Interviewer: The target is a DUF2141 domain-containing protein from a Thermoanaerobaculia bacterium, with this sequence: MHTRLLTLSLVVGLAVSACDGSTPTQPTSSSIVLQKATVSVAGTVVNGTTVSRDHETGASTRFEAHLVDLAGRPALGHTARIDYMRPNGHGSMMNGGRMTLYDDGTHGDRMANDGIYCFEDFGGEYGCHGANAPMGRHDYDFFGMDHSNGETNHMLVTVTVG
The starting design is an antibody Fv, its heavy chain (HC) and light chain (LC) each numbered sequentially from 1: VH: QVQLVQSGAEVKKPGASVKVSCRASGYNFKYYPMHWVRQAPGQGLEWMGWSLAYNGATNYTQKFQGRVTLTTDTSINTAYMELSRLRPDDTAVYYCARLVVVIWDDNDEGPWGQGTLVTVSS VL: QSVLTQPPSASGSPGQSVTISCTGTSNNIGNYNYVSWYQHHPGKAPKLMIYEVSKRLSGVPDRFSGSKSGNTASLTVSGLQAEDEADYYCNSVDDNEKFVFGGGTKLTVL
Nothing here is measured: the complex structures are predicted, and binding is judged from how those modelled interfaces score. The first substitution is HC aspartate 105 to isoleucine, in CDR-H3. What does the aspartate do before the change, and how does the variant fare?

Designer: In the starting design, which is the best design so far, HC Asp105 only grazes the target's Lys36. Even so, the variant falls far short in silico, and the starting design stays in place. The model gives no trustworthy placement for the new complex, so there are no new contacts to read. A likely reason is charge: aspartate is negative and suits a nearby lysine, while isoleucine offers it nothing.

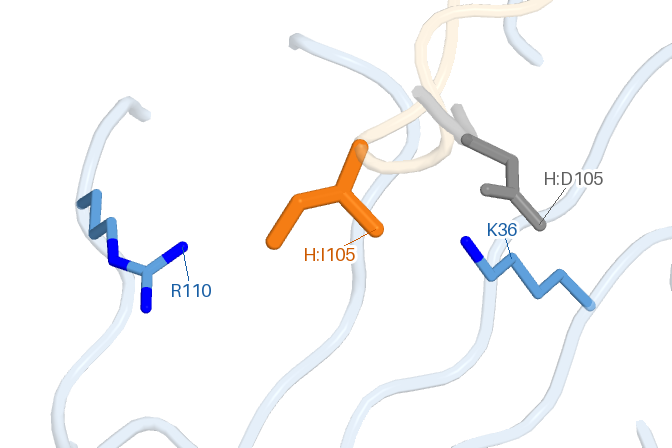
HC aspartate 105 (gray) to isoleucine (orange), with the target's Lys36 and Arg110 in blue. These views use one predicted model apiece and draw its polar contacts as dashes; the text counts only contacts that most of the models share.

Interviewer: Still in CDR-H3, take HC valine 102 to glutamine. What is the valine touching?

Designer: HC Val102 rests against the target's Pro74, one nonpolar side chain on another. Predicted binding is reduced with glutamine there, so the substitution is not kept. Again the modelled complex is too uncertain to show what the new side chain touches. My inference is that a polar glutamine is a poorer partner for proline than valine is.

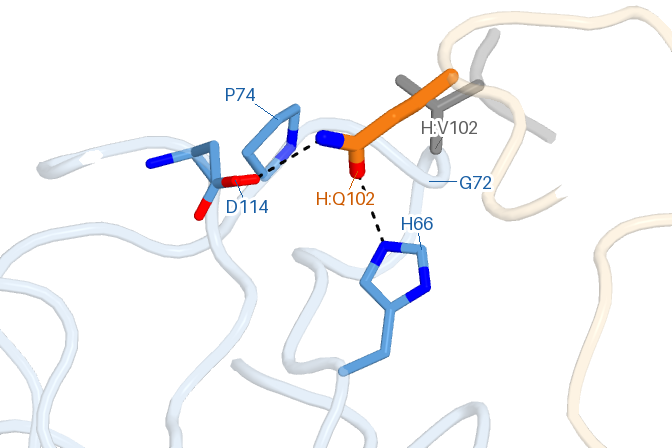
HC valine 102 to glutamine, near the target's His66, Gly72, Pro74 and Asp114.

Interviewer: Now CDR-H2: HC tryptophan 50 to lysine, also made on the starting design.

Designer: The tryptophan lies against the target's Leu70, a broad aromatic surface on a greasy side chain. The lysine variant underperforms by a wide margin in silico, and the best design so far is unchanged. No reliable pose comes out of the prediction. Lysine brings a positive charge and gives up the aromatic ring, which probably suits a leucine badly.

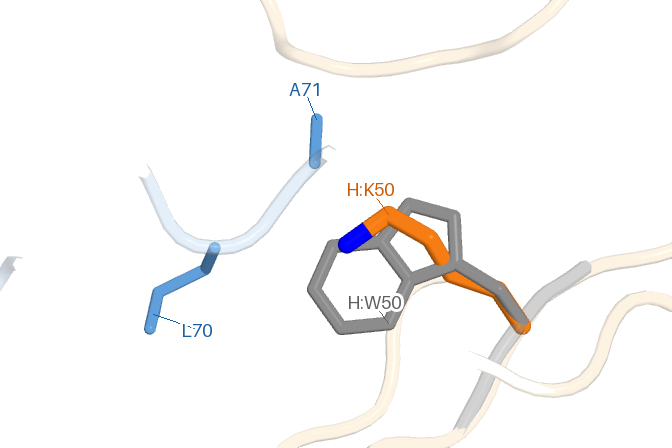
HC tryptophan 50 to lysine, the variant laid onto the earlier design's pose, with the target's Leu70 and Ala71.

Interviewer: Over to the light chain. The substitution is LC glutamate 97 to tyrosine, in CDR-L3. What surrounds the glutamate?

Designer: It packs on the target's Ala71, but it also sits close to the target's Asp69, and both carry negative charge. The tyrosine variant outperforms the starting design in silico and becomes the best design so far. LC Tyr97 is modelled packing on Asp69, Ala71 and Arg73 of the target. Removing the repulsion between like charges and adding a larger aromatic surface could both contribute.

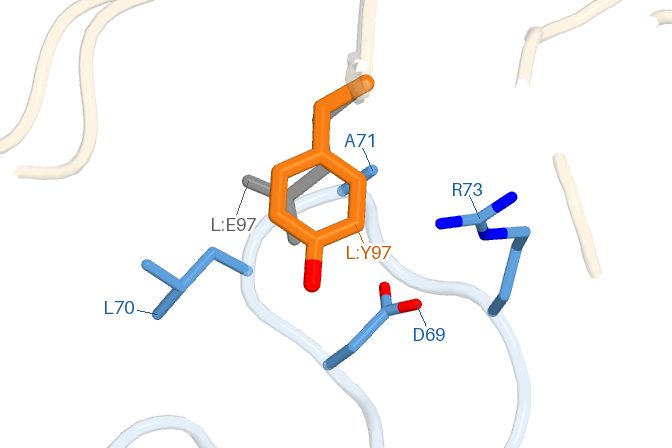
LC glutamate 97 to tyrosine, beside the target's Asp69, Leu70, Ala71 and Arg73.

Interviewer: With LC Tyr97 carried forward, the next substitution is HC tyrosine 32 to asparagine, in CDR-H1.

Designer: HC Tyr32 packs on the target's Gln35. With asparagine, predicted binding is reduced, and the design with LC Tyr97 remains the one to beat. Yet the new contacts look respectable: Asn32 both hydrogen-bonds to Gln35 and packs on it. The pose shifts, HC Asp105 forms a salt bridge with the target's Lys36, and LC Tyr97 reaches Leu70. These contacts don't explain the decline; loss of the aromatic ring is a possible cause.

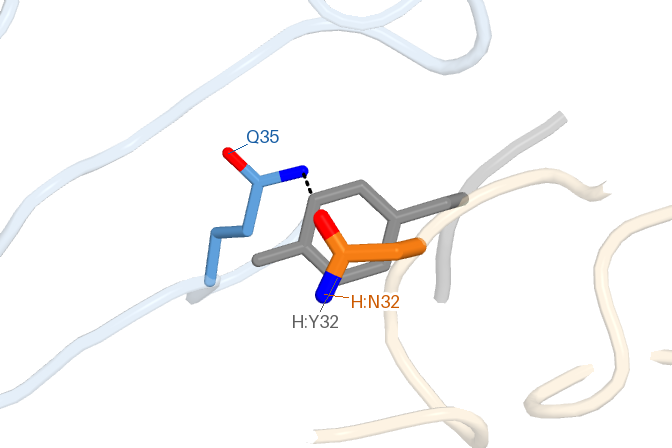
HC tyrosine 32 to asparagine, facing the target's Gln35.

Interviewer: The same position again, on the same design: HC tyrosine 32 to serine.

Designer: The starting point is the same packing of Tyr32 on the target's Gln35. The serine variant underperforms in silico and is set aside. Ser32 hardly reaches Gln35, which fits its size: it is far smaller than tyrosine and has no ring to lay against the glutamine.

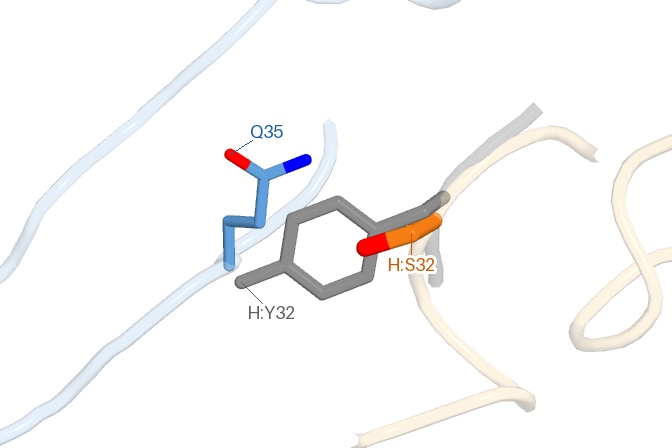
HC tyrosine 32 to serine, facing the target's Gln35.

Interviewer: One residue along in CDR-H1, HC proline 33 to asparagine. What does the proline contribute in the best design so far?

Designer: Little: it has only marginal contact with Gln35, Leu70 and Ala71 of the target. Asparagine does better, with predicted binding improved, so this variant is now the best design so far, carrying HC Asn33 and LC Tyr97. The Asn33 side chain hydrogen-bonds to the backbone of the target's Leu70 and packs on Ala71. The pose also shifts, letting HC Tyr31 pack on Gln35 and LC Tyr97 on Leu70. The plausible reason is that asparagine's polar side chain can hydrogen-bond, which proline's cannot.

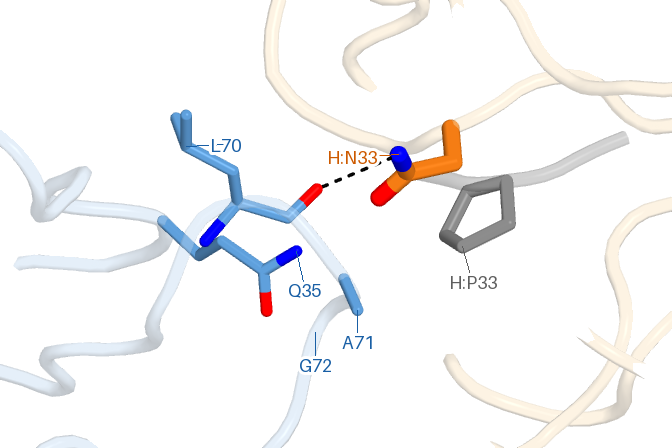
HC proline 33 to asparagine, near the target's Gln35, Leu70, Ala71 and Gly72.

Interviewer: Back to CDR-H3, on that design: HC valine 101 to aspartate.

Designer: HC Val101 packs on the target's Gly72 and Arg73. With aspartate, predicted binding drops steeply, and the substitution is rejected. One might hope for a charge pairing with Arg73, but Asp101 makes only slight contact with Pro74. The pose moves too: HC Asn33 swaps its hydrogen bond to Leu70's backbone for one to Ala71's and no longer packs on Ala71, while HC Trp50 leaves Leu70 for Ala71, where HC Leu52 also packs. Putting a charged side chain in place of a nonpolar one is the likely problem.

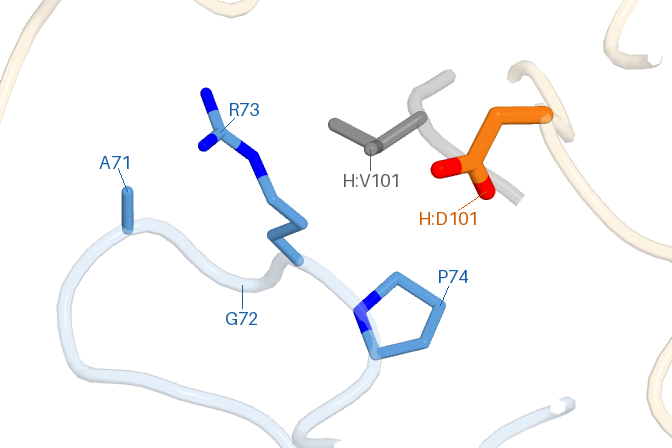
HC valine 101 to aspartate, near the target's Ala71, Gly72, Arg73 and Pro74.

Interviewer: Further along the same loop, HC glycine 110 to tyrosine. Is the glycine in contact with anything?

Designer: It has no lasting contact with the target. Predicted binding is unchanged, so the best design so far stays as it is. Tyr110 makes no steady contact either, and the one difference noted elsewhere is that HC Tyr31 stops packing on the target's Gln35. A bulky aromatic seems to gain nothing where there is no target surface for it to meet.

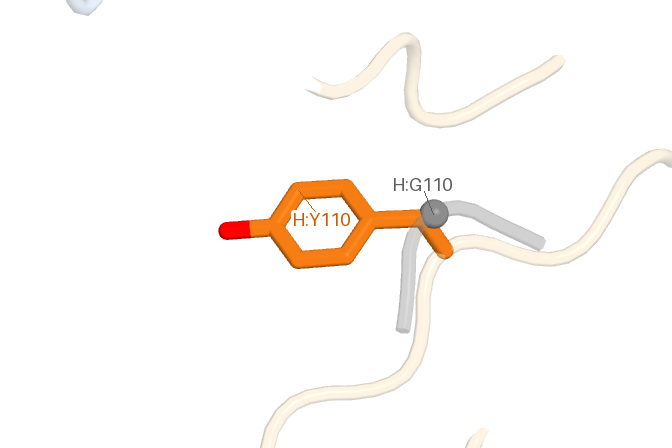
HC glycine 110 to tyrosine, with no target residue close enough to be drawn.

Interviewer: Position 32 once more, now with HC Asn33 in place: HC tyrosine 32 to phenylalanine. The two differ by a single hydroxyl.

Designer: Tyr32 is still packing on the target's Gln35 here. The variant performs on a par with the best design so far, which is therefore retained. Phe32 packs on Gln35 just as the tyrosine does. That suggests the ring matters at this position and the hydroxyl adds little.

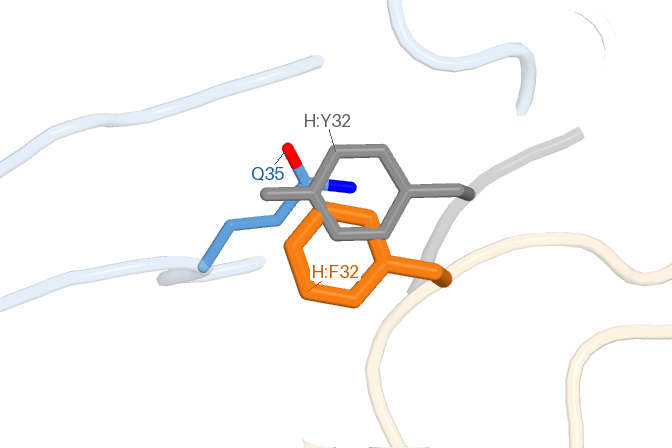
HC tyrosine 32 to phenylalanine, facing the target's Gln35.

Interviewer: In CDR-H2, a subtle one: HC leucine 52 to isoleucine.

Designer: Leu52 touches the target's Val33 and Leu70 only lightly. The isoleucine variant outperforms its parent in silico and takes over as the best design so far, joining HC Asn33 and LC Tyr97. Ile52 itself touches the same two residues just as lightly. The changes are elsewhere: the HC Tyr54 side chain now hydrogen-bonds to the backbone of the target's Ser29 and Ile32 and packs on Ile32, giving up its bond to Asn153's backbone. HC Tyr31 loses its packing on Gln35, and LC Tyr97 its packing on Leu70. The benefit may come through Tyr54, but the contacts don't show how isoleucine would cause that.

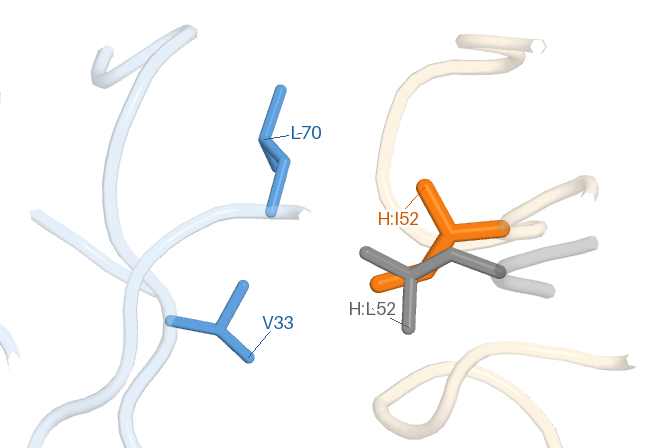
HC leucine 52 to isoleucine, near the target's Val33 and Leu70.

Interviewer: On this new best, HC tyrosine 32 to aspartate.

Designer: As before, Tyr32 packs on the target's Gln35. Predicted binding is reduced, and aspartate is not adopted. Asp32 hydrogen-bonds to Gln35 but no longer packs on it. There are gains: HC Asn28 bonds to Gln35's backbone, HC Ile52 packs on Leu70 and LC Phe99 on Ala71. Against them, HC Asn33 loses its packing on Ala71, and HC Tyr54 loses both its packing on Pro27 and its bond to Ser29's backbone. One polar bond seems a poor exchange for an aromatic ring.

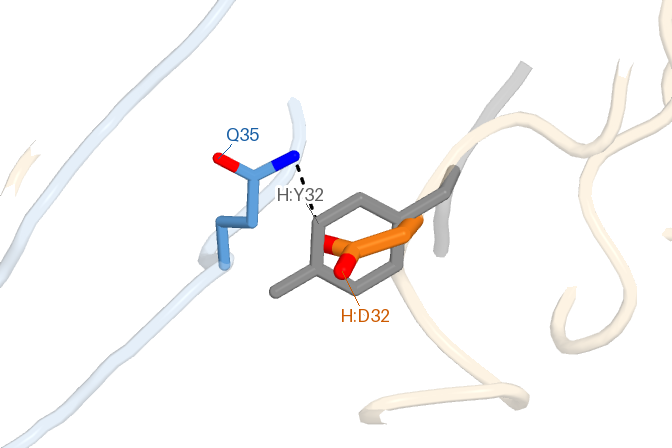
HC tyrosine 32 to aspartate, facing the target's Gln35.

Interviewer: In CDR-L1, LC tyrosine 34 to isoleucine. What does that tyrosine hold?

Designer: It packs on Arg73 and Pro74 of the target. Without it, the variant underperforms badly in silico, and the best design so far keeps its tyrosine. Ile34 has only faint contact with the same pair. On the heavy chain, Tyr54 loses Pro27 and the bond to Ser29's backbone, and Asn55 loses its bond to Ser30's backbone. Isoleucine is nonpolar but smaller and not aromatic, so it probably covers the arginine and proline less well.

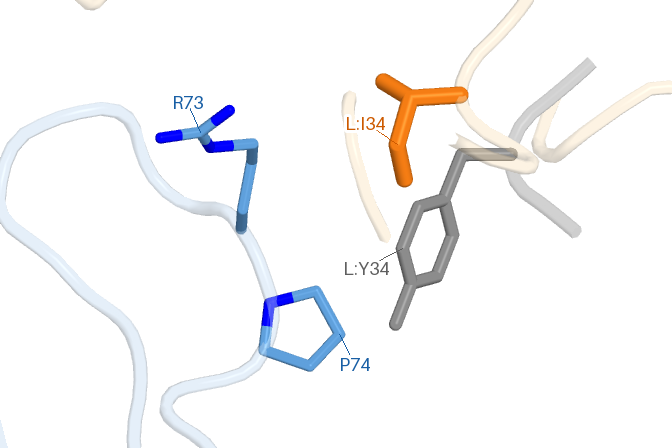
LC tyrosine 34 to isoleucine, near the target's Arg73 and Pro74.

Interviewer: And HC asparagine 59 to aspartate, in CDR-H2?

Designer: Asn59 has no steady contact with the target. Predicted binding is nonetheless strongly reduced, and the substitution is dropped. Asp59 makes no steady contact either, but the pose shifts and HC Tyr54 loses its packing on the target's Pro27 and Ile32 and its bond to Ser29's backbone. The added negative charge is the obvious chemical difference, though the contacts don't show why it would have this effect.

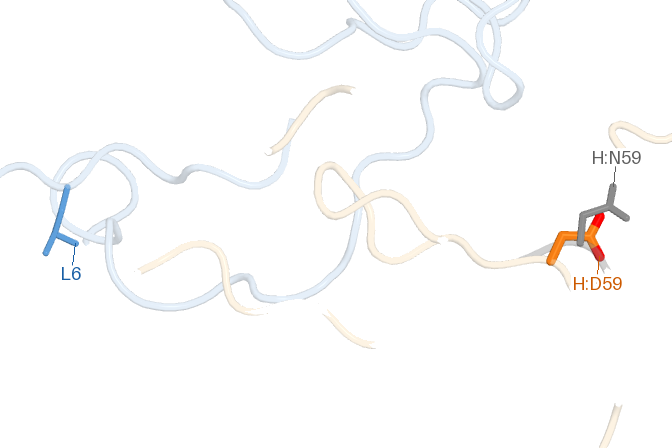
HC asparagine 59 to aspartate, with the target's Leu6.

Interviewer: Which design stands at the end?

Designer: The one carrying LC Tyr97, HC Asn33 and HC Ile52. It far outperforms the starting design in silico, and its modelled interface is a confident one. Its sequence: VH: QVQLVQSGAEVKKPGASVKVSCRASGYNFKYYNMHWVRQAPGQGLEWMGWSIAYNGATNYTQKFQGRVTLTTDTSINTAYMELSRLRPDDTAVYYCARLVVVIWDDNDEGPWGQGTLVTVSS VL: QSVLTQPPSASGSPGQSVTISCTGTSNNIGNYNYVSWYQHHPGKAPKLMIYEVSKRLSGVPDRFSGSKSGNTASLTVSGLQAEDEADYYCNSVDDNYKFVFGGGTKLTVL

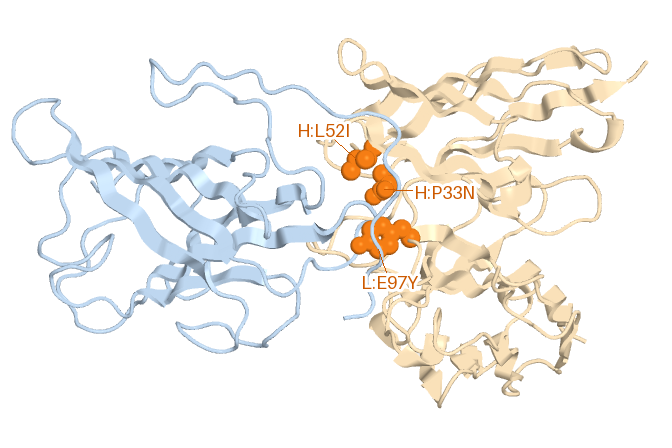
The whole final complex, target pale blue and binder pale orange, with the side chains that differ from the start as orange spheres.

Interviewer: So what does this target want from a binder?

Designer: The predictions favor nonpolar and aromatic side chains against the target's Leu70 to Pro74 stretch. HC Trp50, HC Val101, HC Val102 and LC Tyr34 all sit there, and each replacement tried, whether lysine, aspartate, glutamine or isoleucine, is predicted to weaken binding. LC 97, close to the target's Asp69, favors tyrosine over a negatively charged glutamate.

At HC 32, facing Gln35, an aromatic ring is favored: tyrosine and phenylalanine rank alike, while asparagine, serine and aspartate all fall behind, even when they hydrogen-bond. HC 33 favors asparagine over proline, apparently for its bond to Leu70's backbone. HC 105 favors aspartate over isoleucine, and in the final model it forms a salt bridge with Lys36.

HC 52 favors isoleucine over leucine for reasons that remain unclear. HC Tyr54 and HC Trp104 make many of the final model's contacts, but neither was varied, so their importance is only inferred.

What to avoid is charge or polarity in place of the nonpolar contacts, and a negative charge at HC 59, even though that residue doesn't touch the target. Bulk at HC 110, away from the interface, is not expected to help.